# Mutating a minibinder against a HEPN domain-containing protein

A tyrosine in a loop, beside a short strand, marks one edge of the site on this HEPN domain-containing protein. The rest is largely helical and mixes hydrophobic side chains with charged ones. The binder was an 84-residue minibinder with three helices. All structures and binding effects described here came from computational prediction, with no laboratory testing.

Target sequence: MFENFIKTGKVRKSEADKALAKSLIEMSQIHLDFASSIQITEKNASPLLVNYYESLREICEAICSLQGYKVYSHEAFTAYLNEQLKEERLAEKFDRLRKLRNGINYYGKQVSKEETQTSAEEIKQIIKELKEKYLKNLF

Starting binder: MSYDKRYVKWVEILLEFLEKEVDTSENKKKILKQLKKMKPYLKYQIARLMKIQKFSGDEITKEEIKGLEAYLEVIEELIKALES

Predicted complex (target, then binder):
């Protein structure tokens, strides 16, 4: 599964990039802090969910960058979490959130205020867990 | 509607937030600082994706680049507006 993303060029092996990983961690925090400062409403629920998702994606990219992987497809993060990190539970959660974000961005899906509130809390917990397990030495 | 507008929707949320009563100048300063940090990151991501798009020709990558370019333009307009 992850090997297929490498074969198709959606993932490229390179040298580990600690500076990029640090920059992505900082950007993840910027996105997370910004989204958290905005009250979730029915009107802004969908764009805020996408913003929360971006903070999570940046953490996944930071972890991949430390291992020398340049990732160009969001689906490859699911495969990485599941196959390389053996984090099946987190991979399932990420994949569901990725599909929600794609539904919003590509298929006109509308999400409720409550759905975004629930997703935001889940994203915060996943970010916390991934940072402690895989990014501890960088912060 | 052709739709990787996620970053455009982010800008719409920020603009609506500013219009609907940011109640302190400190919140405005915080937002301006965040926008200025986002700008070089967006430029980096656009450049990175453009290199890969030249080899892959992938339609999803092409739409992602267009979305990021639109988002960068709006980020620049918001910075300009907040500094005036």
């Amino acid at each position: 599964m992850f090997e297929n993303f490498i074969k198709t060029g959606k993932v490229r092996k390179s040298e580990a990039d600690k500076a990029l990983a640090k920059s992505l961690i900082e950007m993840s925090q910027i996105h997370l802090d910004f989204a958290s400062s905005i009250q979730i409403t029915e009107k802004n629920a969908s764009p805020l969910l996408v913003n929360y998702y971006e903070s999570l994606r940046e953490i996944c990219e930071a972890i991949c960058s430390l291992q020398g992987y340049k990732v160009y497809s969001h689906e490859a993060f699911t495969a990485y979490l599941n196959e390389q990190l053996k984090e099946e539970r987190l991979a399932e959660k990420f994949d569901r959130l990725r599909k929600l974000r794609n539904g919003i961005n590509y298929y006109g899906k509308q999400v409720s205020k409550e759905e975004t509130q629930t997703s935001a809390e889940e994203i915060k917990q996943i970010i916390k867990e991934l940072k402690e397990k895989y990014l501890k030495n960088l912060f | 509607m052709s739709y990787d507008k996620r970053y455009v929707k982010w800008v719409e949320i920020l603009l609506e937030f500013l219009e609907k009563e940011v109640d302190t100048s400190e919140n405005k300063k915080k937002i301006l600082k965040q926008l200025k940090k986002m700008k070089p990151y967006l430029k980096y991501q656009i450049a990175r994706l453009m290199k890969i798009q030249k080899f892959s020709g992938d339609e999803i990558t092409k739409e992602e680049i267009k979305g990021l370019e639109a988002y960068l333009e709006v980020i620049e307009e918001l910075i300009k507006a907040l500094e005036s």

Initially, the binder's first helix lay against the target's Phe34, Ile38, Asn51 and Asn105. Its second ran past target Ile30 and Glu58 to that loop tyrosine, Tyr72, and its third formed a salt bridge with target Arg101. Every mutation was made in the binder, and each variant was built on and compared with the best design so far.

## Lys9Ser and Arg48Glu

Lys9 had no steady contact, while Arg48 formed a salt bridge with the target's Glu61, hydrogen-bonded to the Val71 backbone and leaned on Tyr72. The pair was predicted to be tolerated, without a gain, and was not kept. Ser9 grazed target Pro47, and Glu48 hydrogen-bonded to Tyr72. Since the charge was reversed, the original salt bridge seemed dispensable.

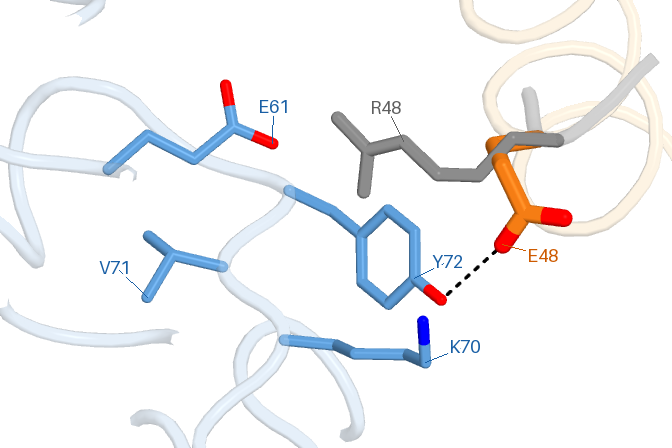
Arg48Glu beside target Glu61, Val71 and Tyr72, with the old side chain gray, the new one orange and target residues blue. Dashes in these pictures mark polar contacts in a single prediction; a bond that most other predictions lack is treated as absent in the text.

## Gly67Phe

Gly67, in the third helix, made no lasting contact with the target. This variant outperformed the start in silico by a wide margin and was carried forward. Phe67 packed against the target's Val50, Arg101, Asn105 and Tyr106, and binder Trp10 gained contacts with Val50 and Ile104. The ring probably filled space that glycine had left empty, and phenylalanine also favors a helix more than glycine does.

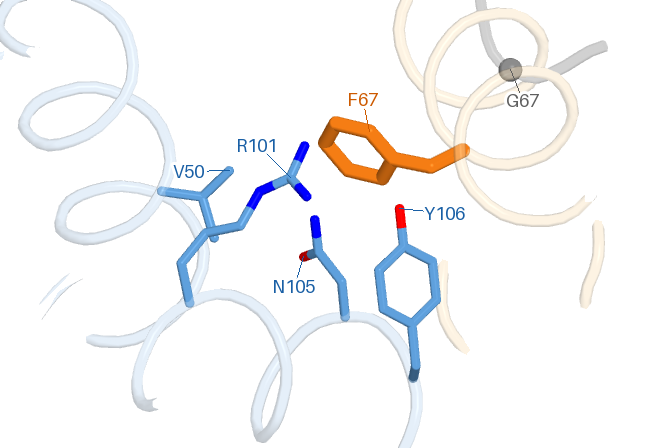
Gly67Phe with target Val50, Arg101, Asn105 and Tyr106.

## Leu68Tyr

The neighboring Leu68 also lacked a steady partner. Tyrosine was predicted to be neutral here and was not adopted. It hydrogen-bonded to the target's Glu54 and Arg57, while binder Leu49 and Thr61 lost contacts. Those losses, or the cost of stripping water from charged groups, may have offset the new bonds.

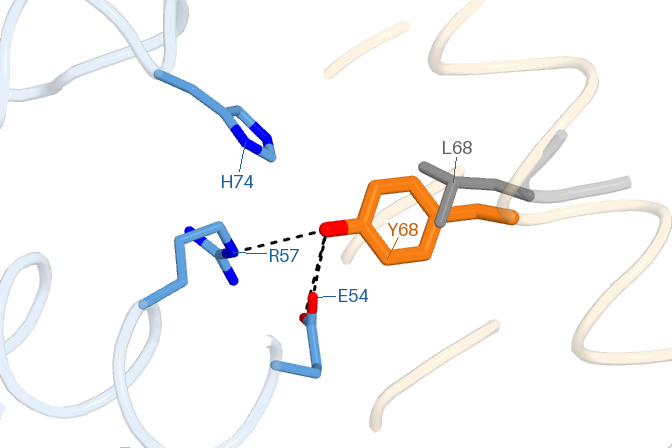
Leu68Tyr near target Glu54, Arg57 and His74.

## Ile60Glu

Ile60, also in the third helix, did not engage the target consistently. The mutation was predicted to be advantageous and was kept. Glu60 only brushed the target's Lys10 and Ser73, while binder Arg6 gained a hydrogen bond to the backbone of target Ile104. Attraction to the lysine may have helped, but such light contact explained little.

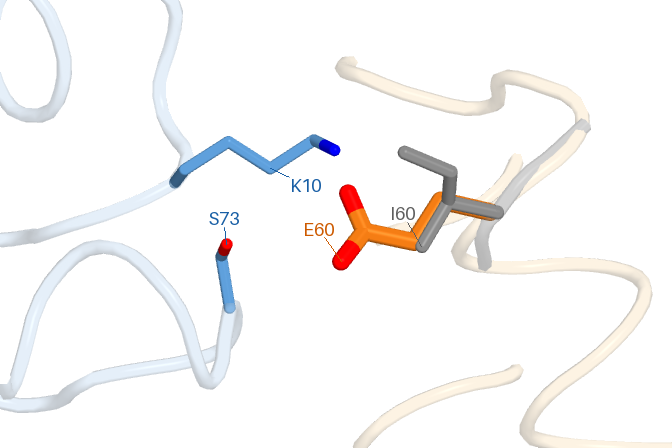
Ile60Glu near target Lys10 and Ser73.

## Tyr41Ser and Arg48Ala

Tyr41, in the second helix, packed against the target's Leu24, Met27 and His31 and hydrogen-bonded to Glu54, Arg57 and Glu58. Arg48 still reached target Glu61, Val71 and Tyr72. Shortening both was predicted to be severely damaging, and the variant was dropped. Ser41 retained only Met27 and Glu58, and Ala48 scarcely reached Tyr72. The lost packing and polar bonds were the likely cause, though the two mutations could not be separated.

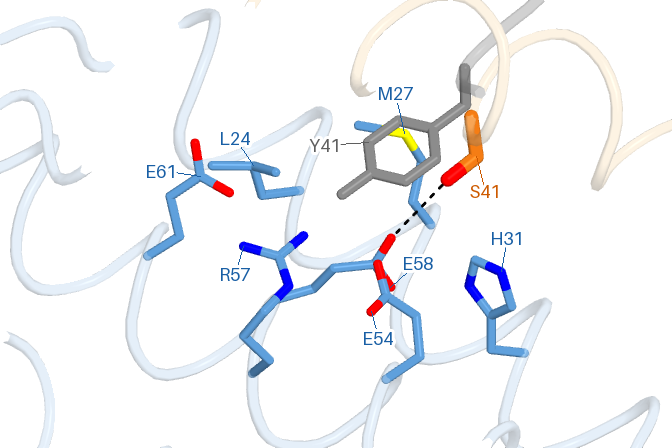
Tyr41Ser with target Leu24, Met27, His31, Glu54, Arg57 and Glu58.

## Thr61Trp

Binder Thr61 hydrogen-bonded to the target's Lys10. The tryptophan variant underperformed heavily in silico and was discarded. Trp61 packed against target Arg57, Tyr72, His74 and Phe77, but the binder shifted and lost contacts with Glu26, Ile30 and Ile38. Accommodating the large ring apparently cost more than it contributed.

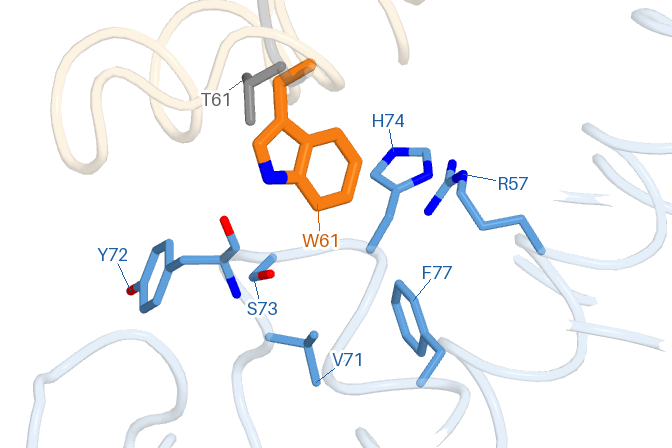
Thr61Trp with target Arg57, Tyr72, His74 and Phe77, the old binder laid onto the new pose.

## Ile13Glu and Ile31Val

Ile13, in the first helix, rested on the target's Lys43 and Asn44, and Ile31, in the second, skimmed Phe34. Together the mutations were predicted to be damaging, so neither was kept. Glu13 hardly touched Lys43 and formed no salt bridge, Val31 remained peripheral, and binder Arg6 and Trp10 let go of target Ile104. A nearby opposite charge may have been a poor substitute for packing.

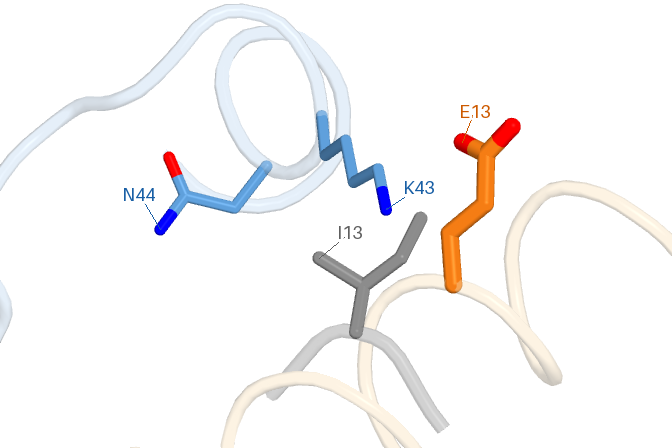
Ile13Glu beside target Lys43 and Asn44.

## Trp10Tyr and Phe17Tyr

In the first helix, Trp10 covered the target's Ser46, Pro47, Val50 and Ile104, and Phe17 lay on Ile38 and Gln39. The variant underperformed in silico and was set aside. Tyr10 hydrogen-bonded to target Asn51 but kept only Pro47 of its old partners, while Tyr17 kept Ile38. The smaller ring at position 10 plausibly covered too little hydrophobic surface, although it was never tested alone.

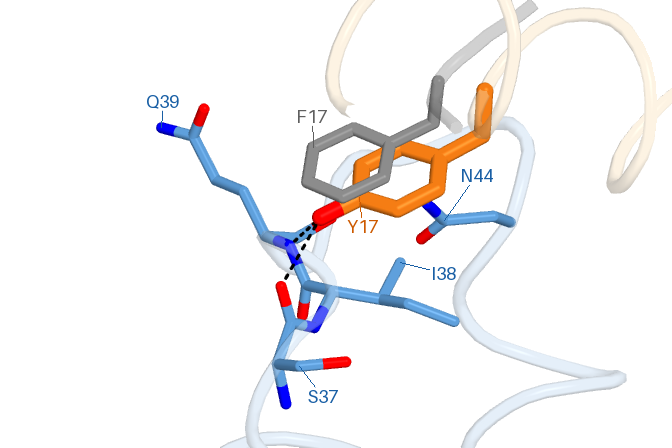
Phe17Tyr near target Ser37, Ile38, Gln39 and Asn44.

## Arg48Ala, Leu49Val and Phe55Met

In the second helix, Arg48 bonded to the target's Glu61 and Val71, both it and Leu49 packed on Tyr72, and Phe55 grazed Arg12. The combination was predicted to be very damaging and was rejected. Ala48 still touched Tyr72, but Val49 and Met55 had no steady partners. Because glutamate had been tolerated at position 48, lost reach and hydrogen bonding around Tyr72 seemed a likelier cause than lost charge.

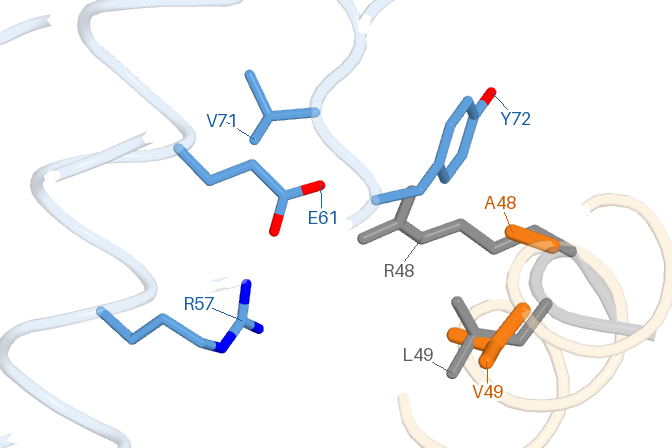
Arg48Ala and Leu49Val with target Arg57, Glu61, Val71 and Tyr72.

## Lys37Gln

Lys37, in the second helix, formed a salt bridge with the target's Glu26 and lay against Ile30. Glutamine was predicted to be tolerated, leaving the best design so far unchanged. It kept the Ile30 contact without the salt bridge, suggesting that this ion pair contributed little.

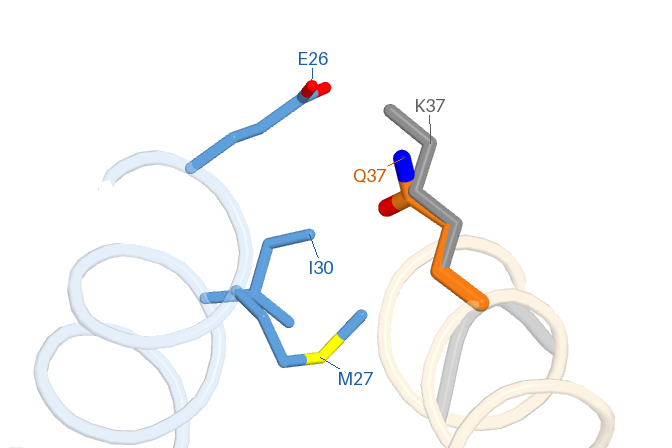
Lys37Gln with target Glu26, Met27 and Ile30.

## Leu42Tyr and Phe55Glu

Leu42, in the second helix, had no regular partner, and Phe55 only skimmed the target's Arg12. This variant outperformed the best design so far in silico, and both mutations were retained. Tyr42 packed against target His31 and hydrogen-bonded to it, while Glu55 formed a salt bridge with Arg12. Each gave a polar target residue a complementary partner, so either could have produced the gain.

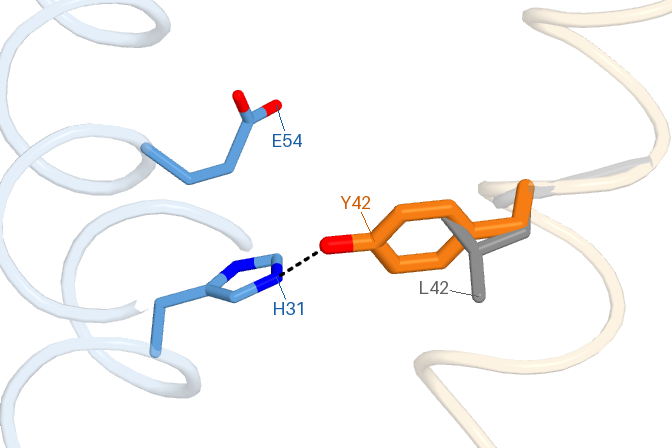
Leu42Tyr near target His31 and Glu54.

## Lys37Ala

In the updated model, Lys37 simply rested on the target's Ile30. Alanine made no appreciable difference in silico and was not kept. It barely reached target Met27 and Ile30, so, like glutamine, it suggested an undemanding position.

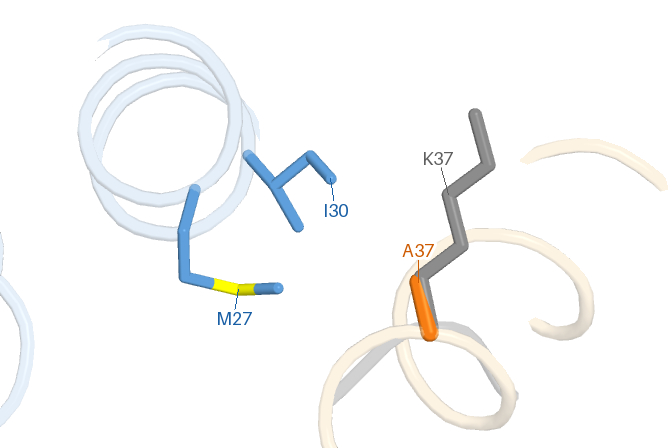
Lys37Ala near target Met27 and Ile30.

## Tyr3Asn and Glu64Asn

Tyr3 had no steady contact at this stage. Glu64, in the third helix, formed a salt bridge with the target's Arg101 and hydrogen-bonded to His74 and Tyr106. The pair was predicted to be tolerated but was not adopted. Asn3 stayed unengaged, and Asn64 hydrogen-bonded to Arg101 and Tyr106, so a neutral polar group could apparently replace the charge.

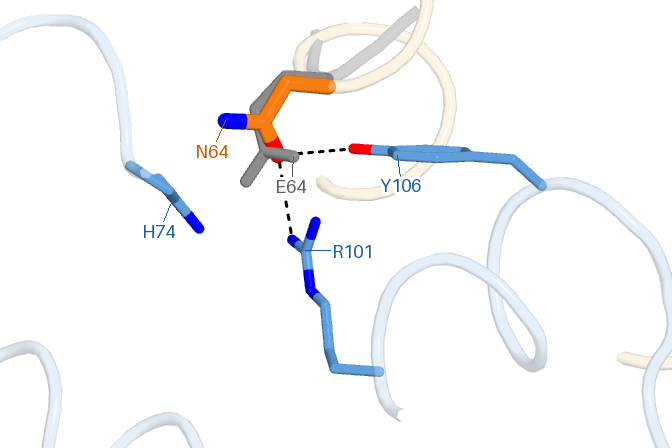
Glu64Asn with target His74, Arg101 and Tyr106.

## Tyr42Phe and Glu64His

Tyr42 packed on and hydrogen-bonded to the target's His31, and Glu64 linked His74, Arg101 and Tyr106. In silico, the variant underperformed sharply, and it was abandoned. Phe42 kept the packing but had no hydroxyl to bond with. His64 left its old partners for target Glu54 and Arg57, and binder Trp10 lost target Ser46 and Val50. Either disrupted polar link could have been responsible.

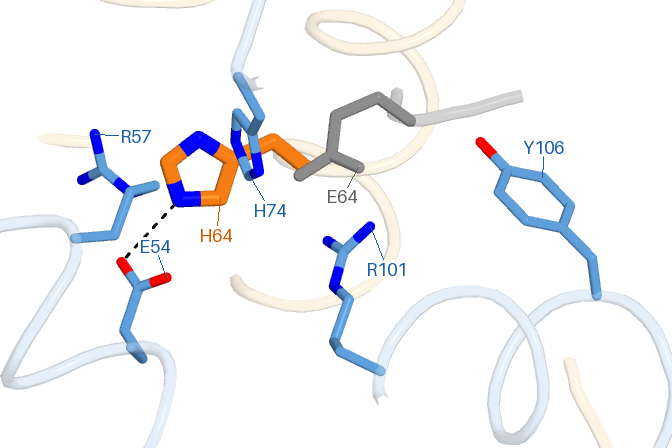
Glu64His with target Glu54, Arg57, His74, Arg101 and Tyr106.

## Glu21Leu and Tyr41Val

Glu21, in the first helix, brushed the target's Ser37, while Tyr41 spanned Leu24, Met27, His31 and the charged Glu54, Arg57 and Glu58. These mutations were predicted to be highly damaging and were not kept. Leu21 packed on target Ile38, but Val41 touched only Met27. As with serine, the short side chain probably could not bridge the hydrophobic and charged surfaces.

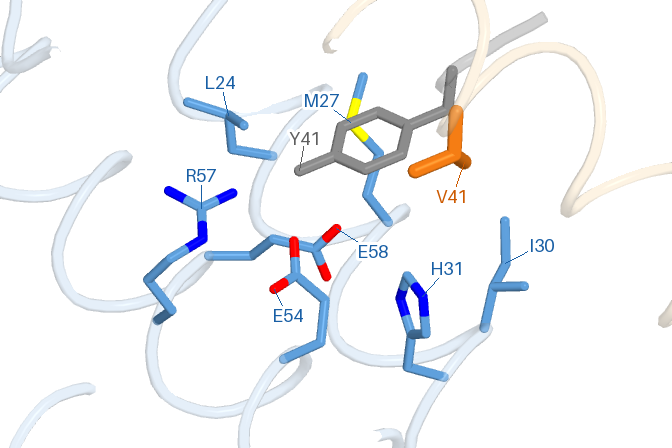
Tyr41Val with target Leu24, Met27, His31, Glu54, Arg57 and Glu58.

## Phe17Arg, Met38Phe and Tyr41Met

Phe17 lay on the target's Ile38, Met38 on Ile30, His31 and Phe34, and Tyr41 reached from Leu24 to Glu58. The variant underperformed by a large margin in silico and was dropped. Arg17 and Phe38 kept their predecessors' partners, whereas Met41 packed on target Met27, Ile30 and His31 without hydrogen bonding. Losing the tyrosine was again the leading suspect, though it was never replaced alone.

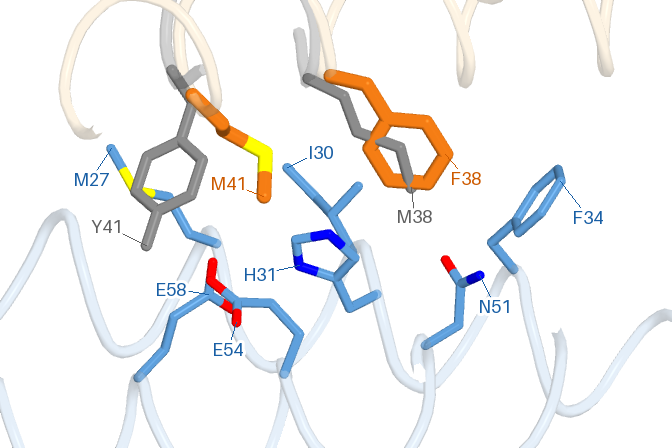
Tyr41Met and Met38Phe with target Met27, Ile30, His31, Phe34, Glu54 and Glu58.

## Phe17Ser, Glu21Ile and Glu63Arg

Phe17 rested on the target's Ile38, Glu21 grazed Ser37, and Glu63, in the third helix, lay against Tyr106. The trio was predicted to be advantageous and was carried forward. Ser17 hydrogen-bonded to target Asn44, Ile21 packed on Ser37, and Arg63 kept Tyr106 while hydrogen-bonding to Tyr107. The added bonds and closer packing may all have helped, and none could be credited individually.

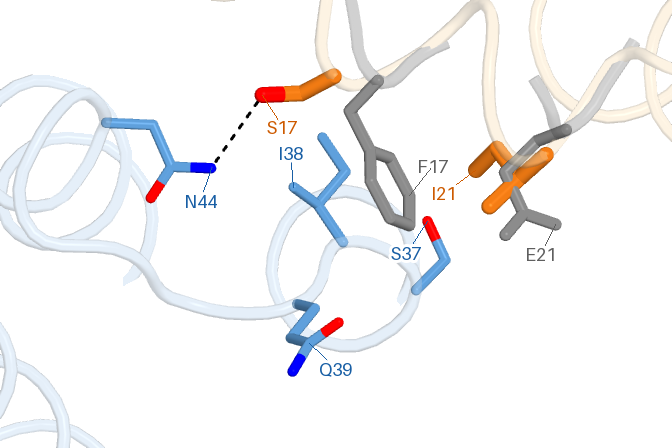
Phe17Ser and Glu21Ile near target Ser37, Ile38, Gln39 and Asn44.

## Gln34Leu

Binder Gln34, in the second helix, packed against the target's Ile30 and Phe34. Leucine was predicted to be neutral and was not retained. It added target Asp33 to those partners, while binder Ile13 and Ile31 lost contacts. Glutamine's carbon chain may already have covered this patch adequately.

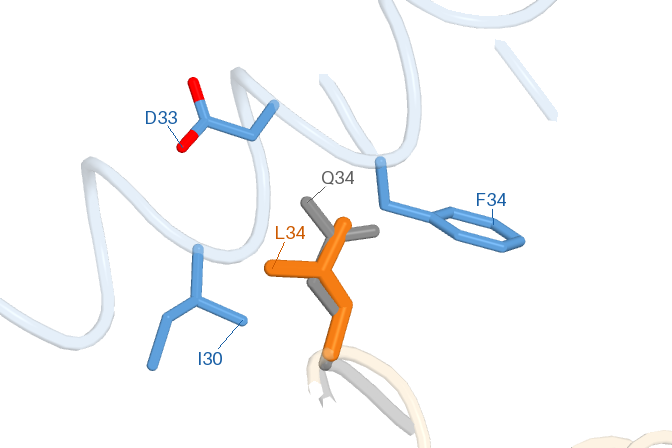
Gln34Leu with target Ile30, Asp33 and Phe34.

## Ile52Tyr

Ile52, in the second helix, sat against the target's Arg12 and Tyr72. Tyrosine was predicted to be tolerated, with no advantage, and was not kept. It also reached target Gly9 and Lys10, but binder Leu49 lost Tyr72, so one contact may simply have been traded for others.

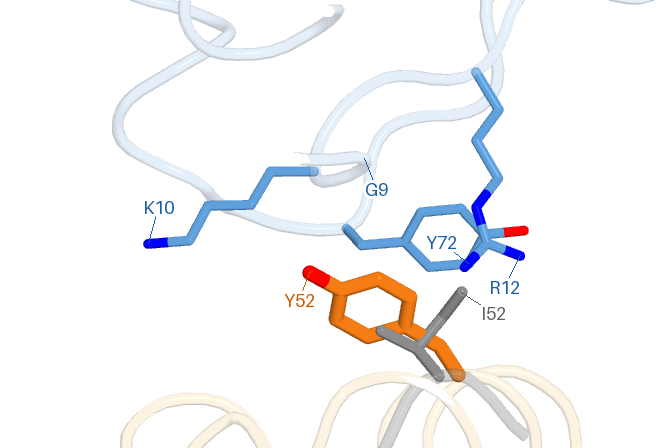
Ile52Tyr with target Gly9, Lys10, Arg12 and Tyr72.

## The final design

The best design overall carried Phe17Ser, Glu21Ile, Leu42Tyr, Phe55Glu, Ile60Glu, Glu63Arg and Gly67Phe. It far outperformed the start in silico, and its interface was predicted with confidence.

Final binder: MSYDKRYVKWVEILLESLEKIVDTSENKKKILKQLKKMKPYYKYQIARLMKIQKESGDEETKREIKFLEAYLEVIEELIKALES

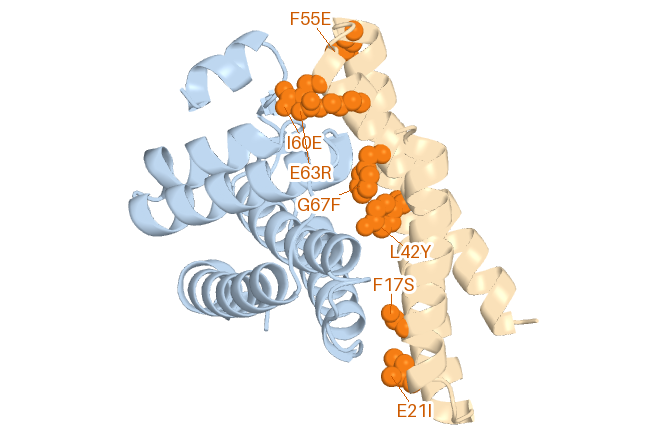
The final complex, with the target pale blue, the binder pale orange and side chains that differ from the start as orange spheres.

## What this target wants from a binder

The predictions favored large aromatic side chains at three binder positions. Phe67, the clearest single gain, covered the target's Val50, Arg101, Asn105 and Tyr106. Trp10 covered Pro47, Val50 and Ile104, and Tyr41 joined packing on Leu24 and Met27 to hydrogen bonds with Glu54, Arg57 and Glu58. The evidence for Trp10 and Tyr41 came only from combined mutations.

Around them, the models preferred long polar side chains at binder position 48, glutamate or asparagine at 64, glutamate at 60 and hydrophobic packing at 13 and 49. Tyr42 and Glu55, facing target His31 and Arg12, were favored as a pair, and Ser17, Ile21 and Arg63 as a group. Binder positions 34, 37, 52 and 68 accepted substitutions without benefit.

The predictions argued against replacing binder Tyr41, shrinking Trp10, stripping the side chains around target Tyr72, or placing tryptophan at binder position 61, where new contacts came with a displaced binder.